Target, a bacterial ribosome recycling factor domain-containing protein: MESTIESLKRDLSTIHAGRVSPSMLDNVKVDYYGNPSPINQVANISTPEPQLLAISPWEKKMIKEIERSLQAANLGFSISNDGNIIRAVTPPFTEKRDVKIM

Starting antibody Fv: VH: QVQLLESGGKLVKPGGSLRLSCAASGFTFSKDDMIWIRQAPGKGLEWISYINSGQGHKIYADSLMGRFTISRDNAKNSLYLQMNSLRTEDTAVYYCAREKFQFLSSTSYAVYLDHWGQGTLVTVSS VL: DIVMTQSPLSLPVTPGEPASISCRSSQSLVDRDGDNWLEWYLQKPGQSPQLLIYLASNRGSGVPDRFSGSGSGTDFTLKISRVEAEDAGVYYCMQDSQPPRTFGGGTKVEIK

Here is the predicted structure of the unmutated complex.
Amino acid sequence: MESTIESLKRDLSTIHAGRVSPSMLDNVKVDYYGNPSPINQVANISTPEPQLLAISPWEKKMIKEIERSLQAANLGFSISNDGNIIRAVTPPFTEKRDVKIM
Amino acid sequence: QVQLLESGGKLVKPGGSLRLSCAASGFTFSKDDMIWIRQAPGKGLEWISYINSGQGHKIYADSLMGRFTISRDNAKNSLYLQMNSLRTEDTAVYYCAREKFQFLSSTSYAVYLDHWGQGTLVTVSS
Amino acid sequence: DIVMTQSPLSLPVTPGEPASISCRSSQSLVDRDGDNWLEWYLQKPGQSPQLLIYLASNRGSGVPDRFSGSGSGTDFTLKISRVEAEDAGVYYCMQDSQPPRTFGGGTKVEIK
Repeated sequence: MESTIESLKRDLSTIHAGRVSPSMLDNVKVDYYGNPSPINQVANISTPEPQLLAISPWEKKMIKEIERSLQAANLGFSISNDGNIIRAVTPPFTEKRDVKIM
Repeated sequence: QVQLLESGGKLVKPGGSLRLSCAASGFTFSKDDMIWIRQAPGKGLEWISYINSGQGHKIYADSLMGRFTISRDNAKNSLYLQMNSLRTEDTAVYYCAREKFQFLSSTSYAVYLDHWGQGTLVTVSS
Repeated sequence: DIVMTQSPLSLPVTPGEPASISCRSSQSLVDRDGDNWLEWYLQKPGQSPQLLIYLASNRGSGVPDRFSGSGSGTDFTLKISRVEAEDAGVYYCMQDSQPPRTFGGGTKVEIK
């Protein structure tokens, strides 16, 4: 009984923590010099933390197009970059989304 | 001060091999993309190769025909160009250059070559 | 490949006078944000190239304000409002709009 409850709590905590996967970006296309390309063909994608997708452009100049494509996909990420890596953070339920659901 | 210093240029016979080095100092080398550019005697500038600072993605000019390999060692602050099957048309001064990424605004960026090395001369001759 | 054409090939200039250098590209260098991916470099005699202008009109760090870039699309101009002796050298434009990056043939500025 106790171990079953603990397993369920762990599973719920994992779901609640907003675990991300590179596969969340599978449908994102980036305009690569006029050619729509899958994002994983213009950048490396990793998950260094459970709520963070790190997108490392193969070419830094592509940062504009990659960010534009991420924004256009409207997946609910908070997007930022430092000139080397684009960070896509899965937010918790935002106040705006929570209000709409209500 | 940002400094880039190429070395290894010398006289080589056609078909030979040569490795060029570029020593970097005065900046965080591991964060910046790097480029090789060459200039044949009395001629203009030709971009030849690029390497990303992160995952090390590499791009080459088609004119190299797969004969050159760019690499970097971030622990040694060094950039390299391995040149194989050298031809007389490879005779040039070879420059390394740093590619700067700069935010202009929250939605606008610039990428440009803000520092170049002094160059190293490669002569390919019988 | 995008062909970059510079004119004139040689430009003798009297110190204190203005100078103007033209660069034309075989394709538009404008991206969909309106940025023109055109750079200017100066190679002084016996030296390596140095950055003057990026994104067609932005001066690099430490570049004197007598240098200005303008133009859009396929036609670009570098202007020097008052040429100084230290401005002698070969000026190159470069495009970074489409791979591979390509340079113009150069414009040699000579001080008379």

The site centred on a helix bearing the target's Lys60, Lys61, Ile63, Lys64, Glu65 and Arg68, with Trp58, Glu59 and Tyr33 in nearby loops. VH covered Trp58 through Ile63, while VL reached Tyr33 and the helix's charged side chains. Binder residues below are marked VH or VL and numbered sequentially along each chain; unmarked residues are the target's. All structures and binding effects were computed, and would need experiments to confirm them.

The first candidate was VH Tyr109Leu + VL Asp96Ser. The tyrosine had rested on Ile63 and Lys64, and the aspartate had made a backbone hydrogen bond to Lys61. Predicted grip stayed about the same, so the start remained the incumbent, the best design so far. Leucine kept only Lys64, while serine preserved the bond, suggesting that neither original side chain was essential.

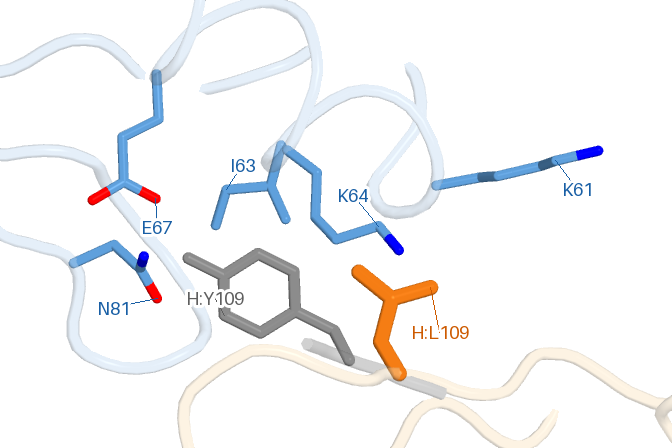
VH Tyr109Leu near Ile63 and Lys64, with the old side chain gray, the new one orange and target residues blue. Each close-up shows one of several predicted models, with close polar atoms joined by dashes; the text follows the consensus of the predictions, so the two can differ.

VH His57Met + VL Arg32Asp replaced a histidine lying against Trp58 and an arginine salt-bridged to Asp31 and Glu65, close to Arg68. This candidate was predicted to bind far worse than the incumbent. No reliable pose emerged, so its contacts were unknown. Facing two acidic target residues with another acid was a plausible cause, though the methionine may have contributed.

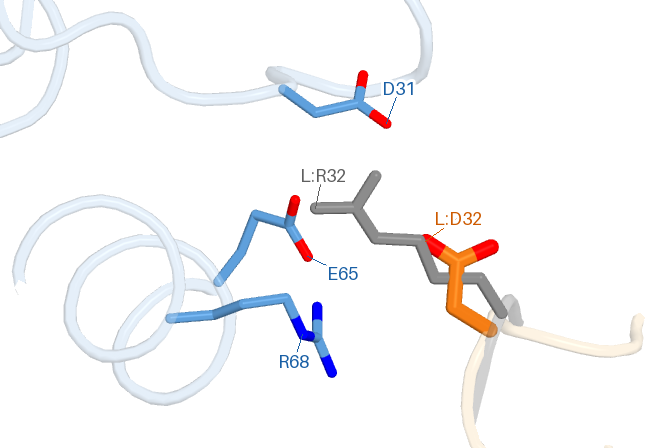
VL Arg32Asp with Asp31, Glu65 and Arg68.

VH Tyr109Phe + VL Gln98Leu changed the tyrosine on Ile63 and Lys64 and a glutamine on Tyr33. The modelled hold was essentially unchanged. Phenylalanine lay against Lys61 and Lys64, and leucine still met Tyr33, so the lost polar groups apparently mattered little.

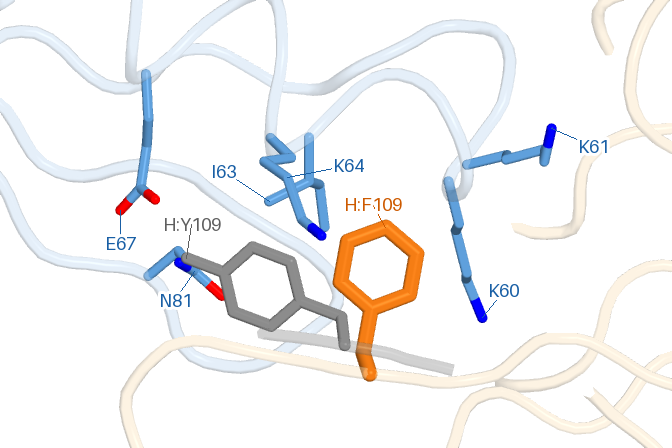
VH Tyr109Phe near Lys61, Ile63 and Lys64.

VH Tyr109Pro + VH Val111Glu altered that same tyrosine and a valine touching Lys61, both in CDR-H3. The predicted grip tightened, and this became the incumbent. Proline touched Lys64 and glutamate lay against Lys61, without a salt bridge. VH His57 gained a hydrogen bond to Glu59 and VH Phe103 reached Ile63, while VH Tyr50 and VH Asn52 lost bonds to the target backbone. Proline may have stiffened the loop and glutamate may have suited the lysine-rich surroundings, but neither was tested alone.

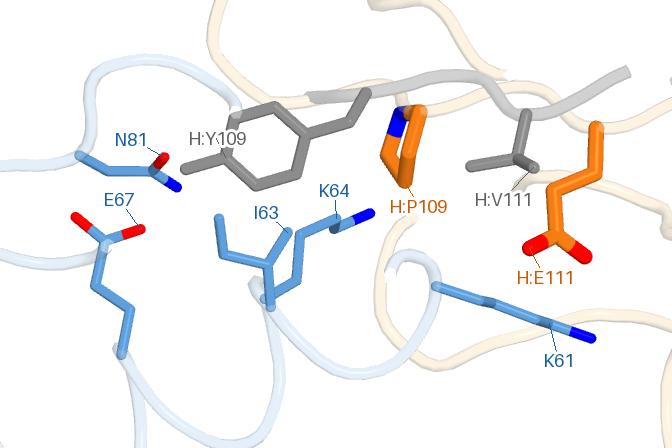
VH Tyr109Pro + VH Val111Glu beside Lys61, Ile63 and Lys64.

In VH His57Thr + VH Ser108Trp, the histidine had touched Trp58 and bonded to Glu59, whereas the serine had no lasting contact. The candidate underperformed the incumbent in predicted binding. Threonine kept Trp58 but lost Glu59; tryptophan reached Lys64, and a salt bridge from VL Asp31 to that lysine disappeared. Either lost polar contact could have been responsible.

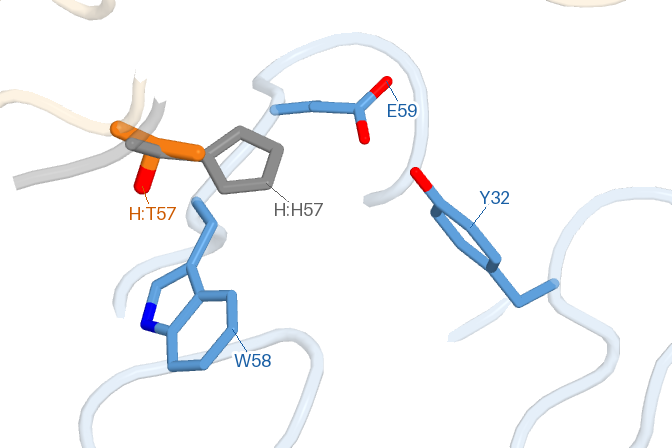
VH His57Thr near Trp58 and Glu59.

VH Ile59Arg + VL Ser97Glu replaced an isoleucine grazing Tyr32 and Glu59 and a serine grazing Tyr33 and Lys61. The computed hold barely moved. Arginine gained a hydrogen bond to Tyr32 and a salt bridge to Glu59, while glutamate stayed peripheral and VH Thr107 lost a backbone bond to Lys64. The new polar contacts may only have repaid the cost of shedding water.

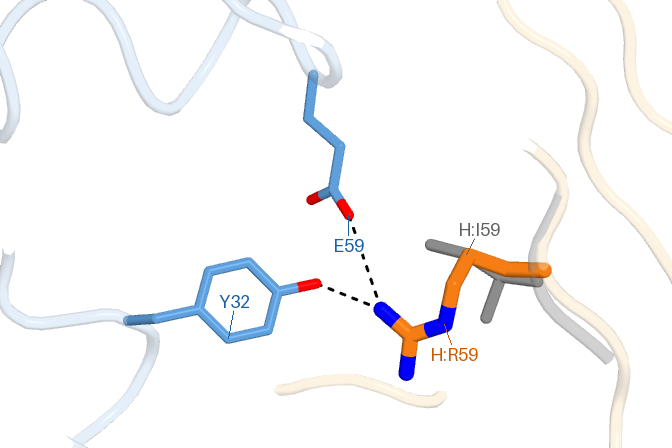
VH Ile59Arg with Tyr32 and Glu59.

VH Gln55Thr + VL Gln98Pro exchanged two glutamines, the first without a steady contact in the incumbent and the second resting on Tyr33. The modelled grip strengthened, and both substitutions joined the incumbent. Threonine settled against Asn44 and Ser56, and proline stayed on Tyr33. Hydrogen bonds formed from VH Tyr50 to the Trp58 backbone, VH Ser53 to Lys60 and the VL Ser97 backbone to Tyr33, although VH His57 let go of Glu59. Compact, less flexible residues may have seated both loops better, but their shares could not be separated.

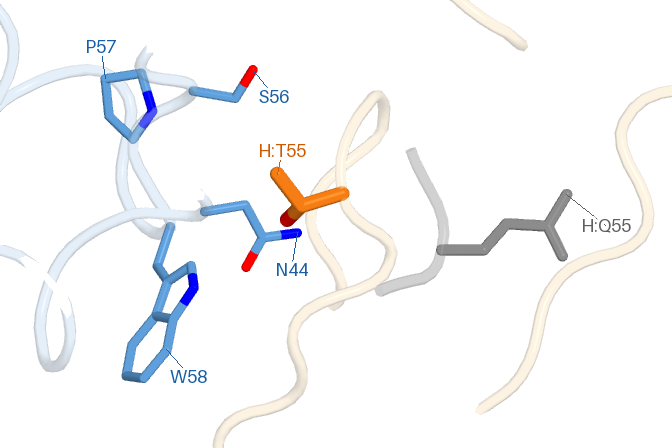
VH Gln55Thr near Asn44, Ser56 and Trp58, with the old binder laid onto the new pose.

VH Gln102Glu + VH Ser108Gln changed two CDR-H3 residues that lacked consistent contacts. The candidate roughly matched the incumbent in predicted binding. VH Phe101 picked up Lys61, but neither new side chain engaged the target, which probably explained the tolerance.

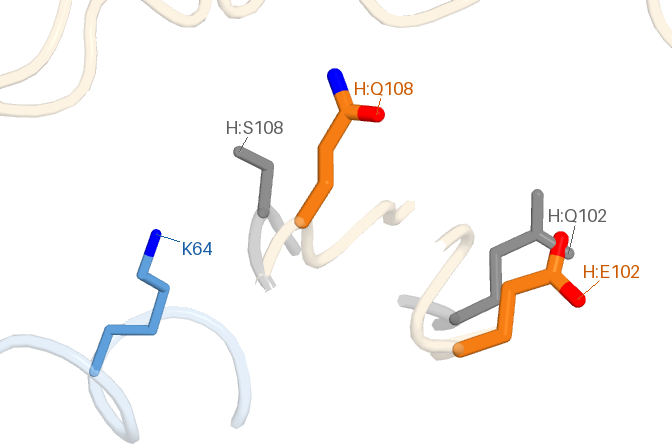
VH Gln102Glu + VH Ser108Gln, shown with Lys64.

VH Gly54Ile + VL Asp96Asn replaced a glycine with no regular partner and the aspartate whose backbone bonded to Lys61. The predicted hold stayed level. Isoleucine reached Asn84 at the site's edge, evidently to little effect, and asparagine kept the bond.

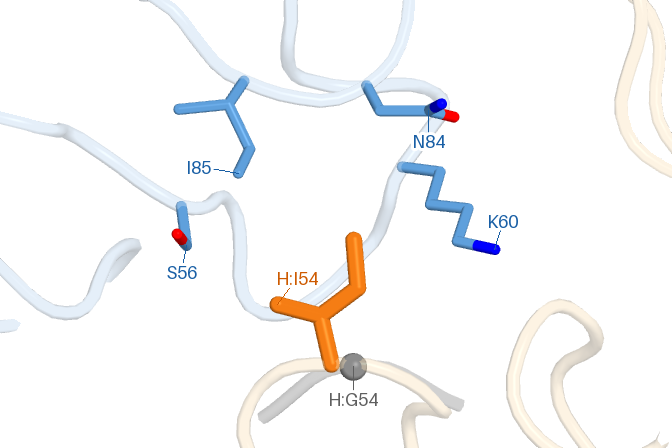
VH Gly54Ile near Lys60 and Asn84.

VH Ser105Thr + VL Asp96Asn paired the same change at the Lys61 contact with one at a serine that made no steady contact. The computed grip was again much the same. Threonine found no partner, asparagine retained the backbone bond, and VH Glu111 added one to the Lys61 backbone. The charge at VL 96 seemed dispensable.

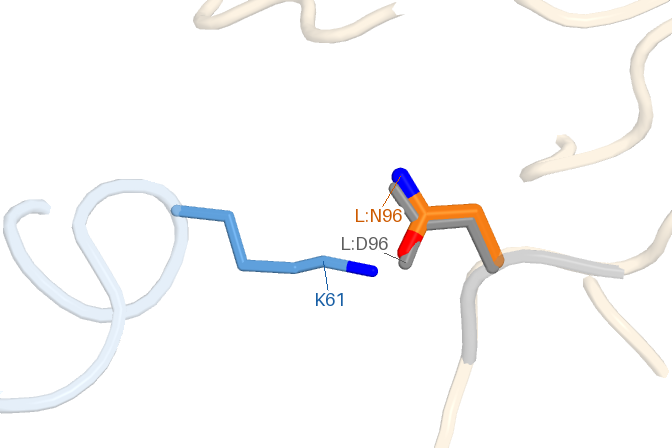
VL Asp96Asn beside Lys61.

VH Ser53Leu + VH Ser108Ala removed a serine hydrogen-bonded to Lys60 and another with no stable contact. Predicted binding fell below the incumbent's. Neither replacement engaged the target, and VH Thr55 lost Ser56, despite small gains elsewhere. Since VH 108 had tolerated glutamine, losing the hydroxyl that met Lys60 was the likelier cause.

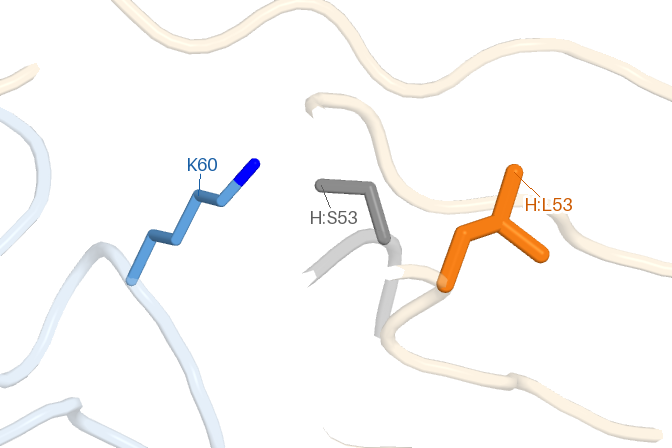
VH Ser53Leu beside Lys60.

VH Pro109Trp + VL Asp96Gln changed a proline that only brushed Lys64 and the aspartate bonded through its backbone to Lys61. The modelled hold loosened sharply. Yet tryptophan spread across Ile63, Lys64 and Asn81, and glutamine kept the bond, so the contacts did not explain the drop. Tryptophan may have been too bulky for a position that had accepted smaller rings and leucine, though the glutamine could not be cleared.

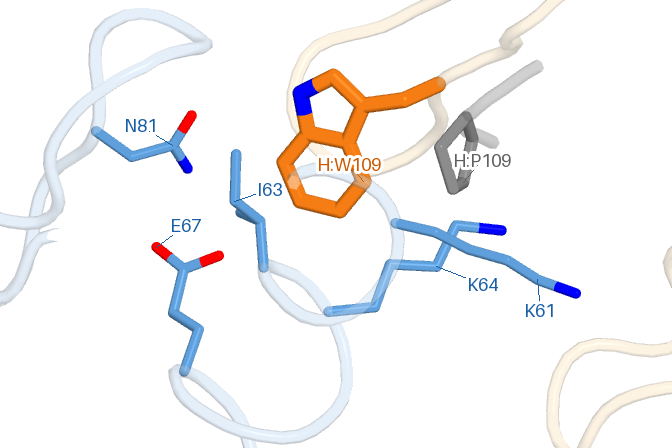
VH Pro109Trp near Ile63, Lys64 and Asn81.

VH Phe101Arg + VH Thr107Pro replaced a ring lying on Lys60 and a threonine skimming Lys64. The predicted grip weakened. Arginine stayed on Lys60 and bonded to Asn84 and the Gly83 backbone, while proline remained marginal. A positive charge among lysines may have outweighed those bonds, or proline may have distorted the loop.

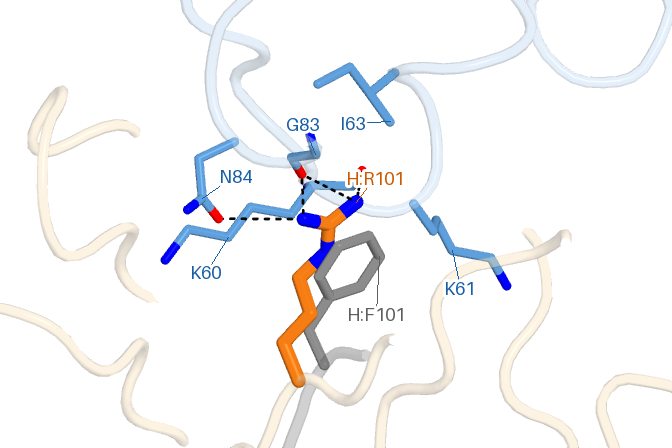
VH Phe101Arg with Lys60, Gly83 and Asn84.

In VH Lys31Asp + VL Ser97Phe, the original residues had made backbone hydrogen bonds to Lys60 and Tyr33, respectively. The candidate was on a par with the incumbent in computed binding. Aspartate kept its bond despite the charge reversal, as a backbone contact allows, and VH Glu111 bonded to the Lys61 backbone. Phenylalanine traded its bond for packing on Tyr33, apparently an even exchange.

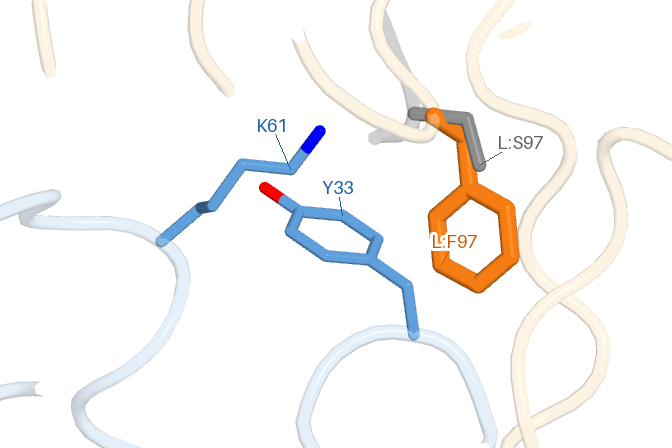
VL Ser97Phe near Tyr33 and Lys61.

VH Phe101Trp + VH Thr107Arg revisited the ring on Lys60 and the threonine at the fringe of Lys64. The predicted hold was about unchanged. Tryptophan covered Lys60, Lys61 and Ile63 and bonded to the Gly83 backbone, while arginine found no steady partner. An aromatic face along the lysine's hydrocarbon stem seemed sufficient, with no evident reward for enlarging it.

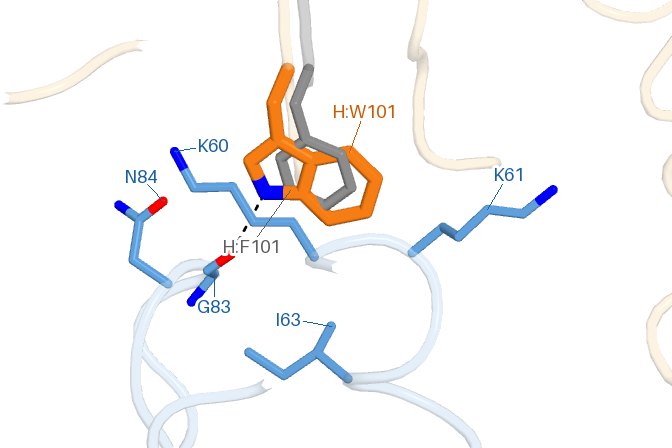
VH Phe101Trp with Lys60, Lys61, Ile63 and Gly83.

VH Phe101Asp + VL Pro98Tyr replaced the residues resting on Lys60 and Tyr33. The modelled grip became far weaker. Aspartate formed a salt bridge with Lys60 and tyrosine touched Tyr33, but VL Arg32 lost its bridge to Asp31 and VL Ser97 its bond to Tyr33. The new charge pair may have been a poor substitute for aromatic packing, and removing proline may have unsettled the VL loops.

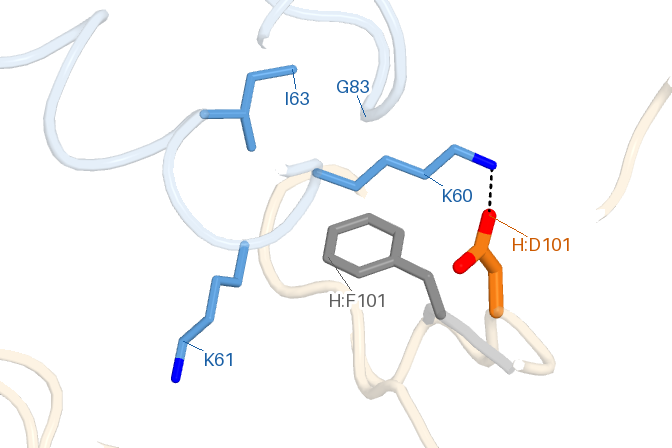
VH Phe101Asp near Lys60, Lys61 and Ile63.

VH His57Met + VL Ser97Arg changed the histidine on Trp58 and the serine backbone-bonded to Tyr33. The candidate trailed the incumbent in predicted binding. Methionine still touched Trp58, and arginine lay against Tyr33 with backbone bonds to it and Lys61, so the contacts offered no clear explanation. Every candidate lacking VH His57 had fared worse, hinting that its ring suited Trp58, although arginine near Lys61 could also have cost something.

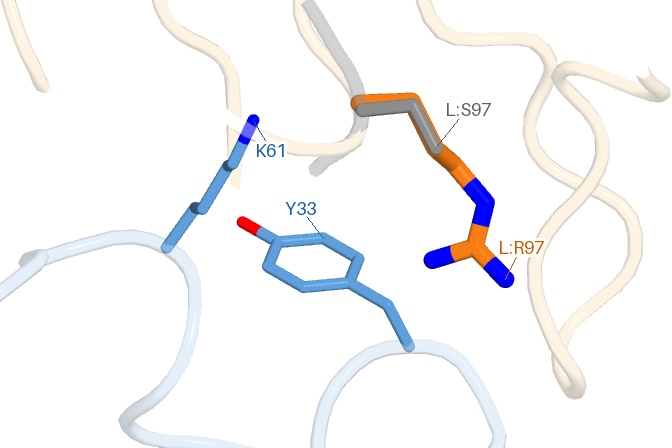
VL Ser97Arg beside Tyr33 and Lys61.

The best design carried VH Gln55Thr + VH Tyr109Pro + VH Val111Glu + VL Gln98Pro. It was predicted to bind far better than the start, with a confidently modelled interface.

Final Fv: VH: QVQLLESGGKLVKPGGSLRLSCAASGFTFSKDDMIWIRQAPGKGLEWISYINSGTGHKIYADSLMGRFTISRDNAKNSLYLQMNSLRTEDTAVYYCAREKFQFLSSTSPAEYLDHWGQGTLVTVSS VL: DIVMTQSPLSLPVTPGEPASISCRSSQSLVDRDGDNWLEWYLQKPGQSPQLLIYLASNRGSGVPDRFSGSGSGTDFTLKISRVEAEDAGVYYCMQDSPPPRTFGGGTKVEIK

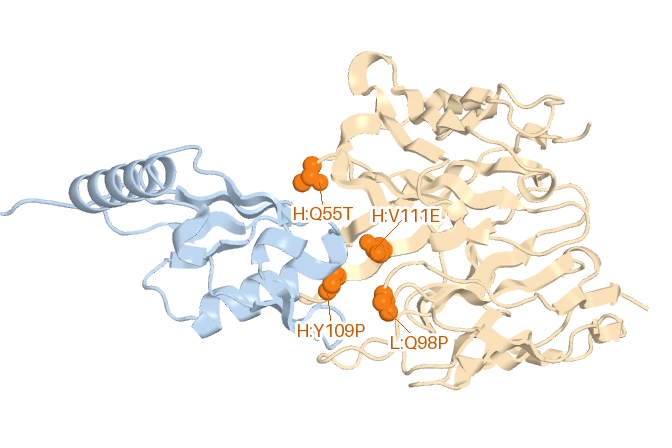
The whole final complex, with the target pale blue, the binder pale orange and side chains that differ from the start as orange spheres.

The predictions favored surrounding Lys60 with an acid at VH 33, a small hydroxyl at VH 53 and an aromatic ring at VH 101. They favored histidine at VH 57 against Trp58, with VH Tyr50 and VH Asn52 bonding to its backbone. VL Arg32 faced Asp31 and Glu65, VL Asp33 paired with Lys64 and Arg68, VL Trp37 met Lys61, and VH Phe103 covered Ile63, though of these only the arginine was varied. The gains came in pairs: proline at VH 109 with glutamate at VH 111 along the helix, and threonine at VH 55 with proline at VL 98 by Asn44 and Tyr33.

Substitutions were always paired, so the warnings are inferences. The predictions argued against an acid at VL 32, either charge at VH 101, leucine at VH 53, tryptophan at VH 109 and replacing VH His57. Extra contacts alone did not reliably improve predicted binding; this target appeared to prefer compact residues that preserved the existing packing and charge pairs.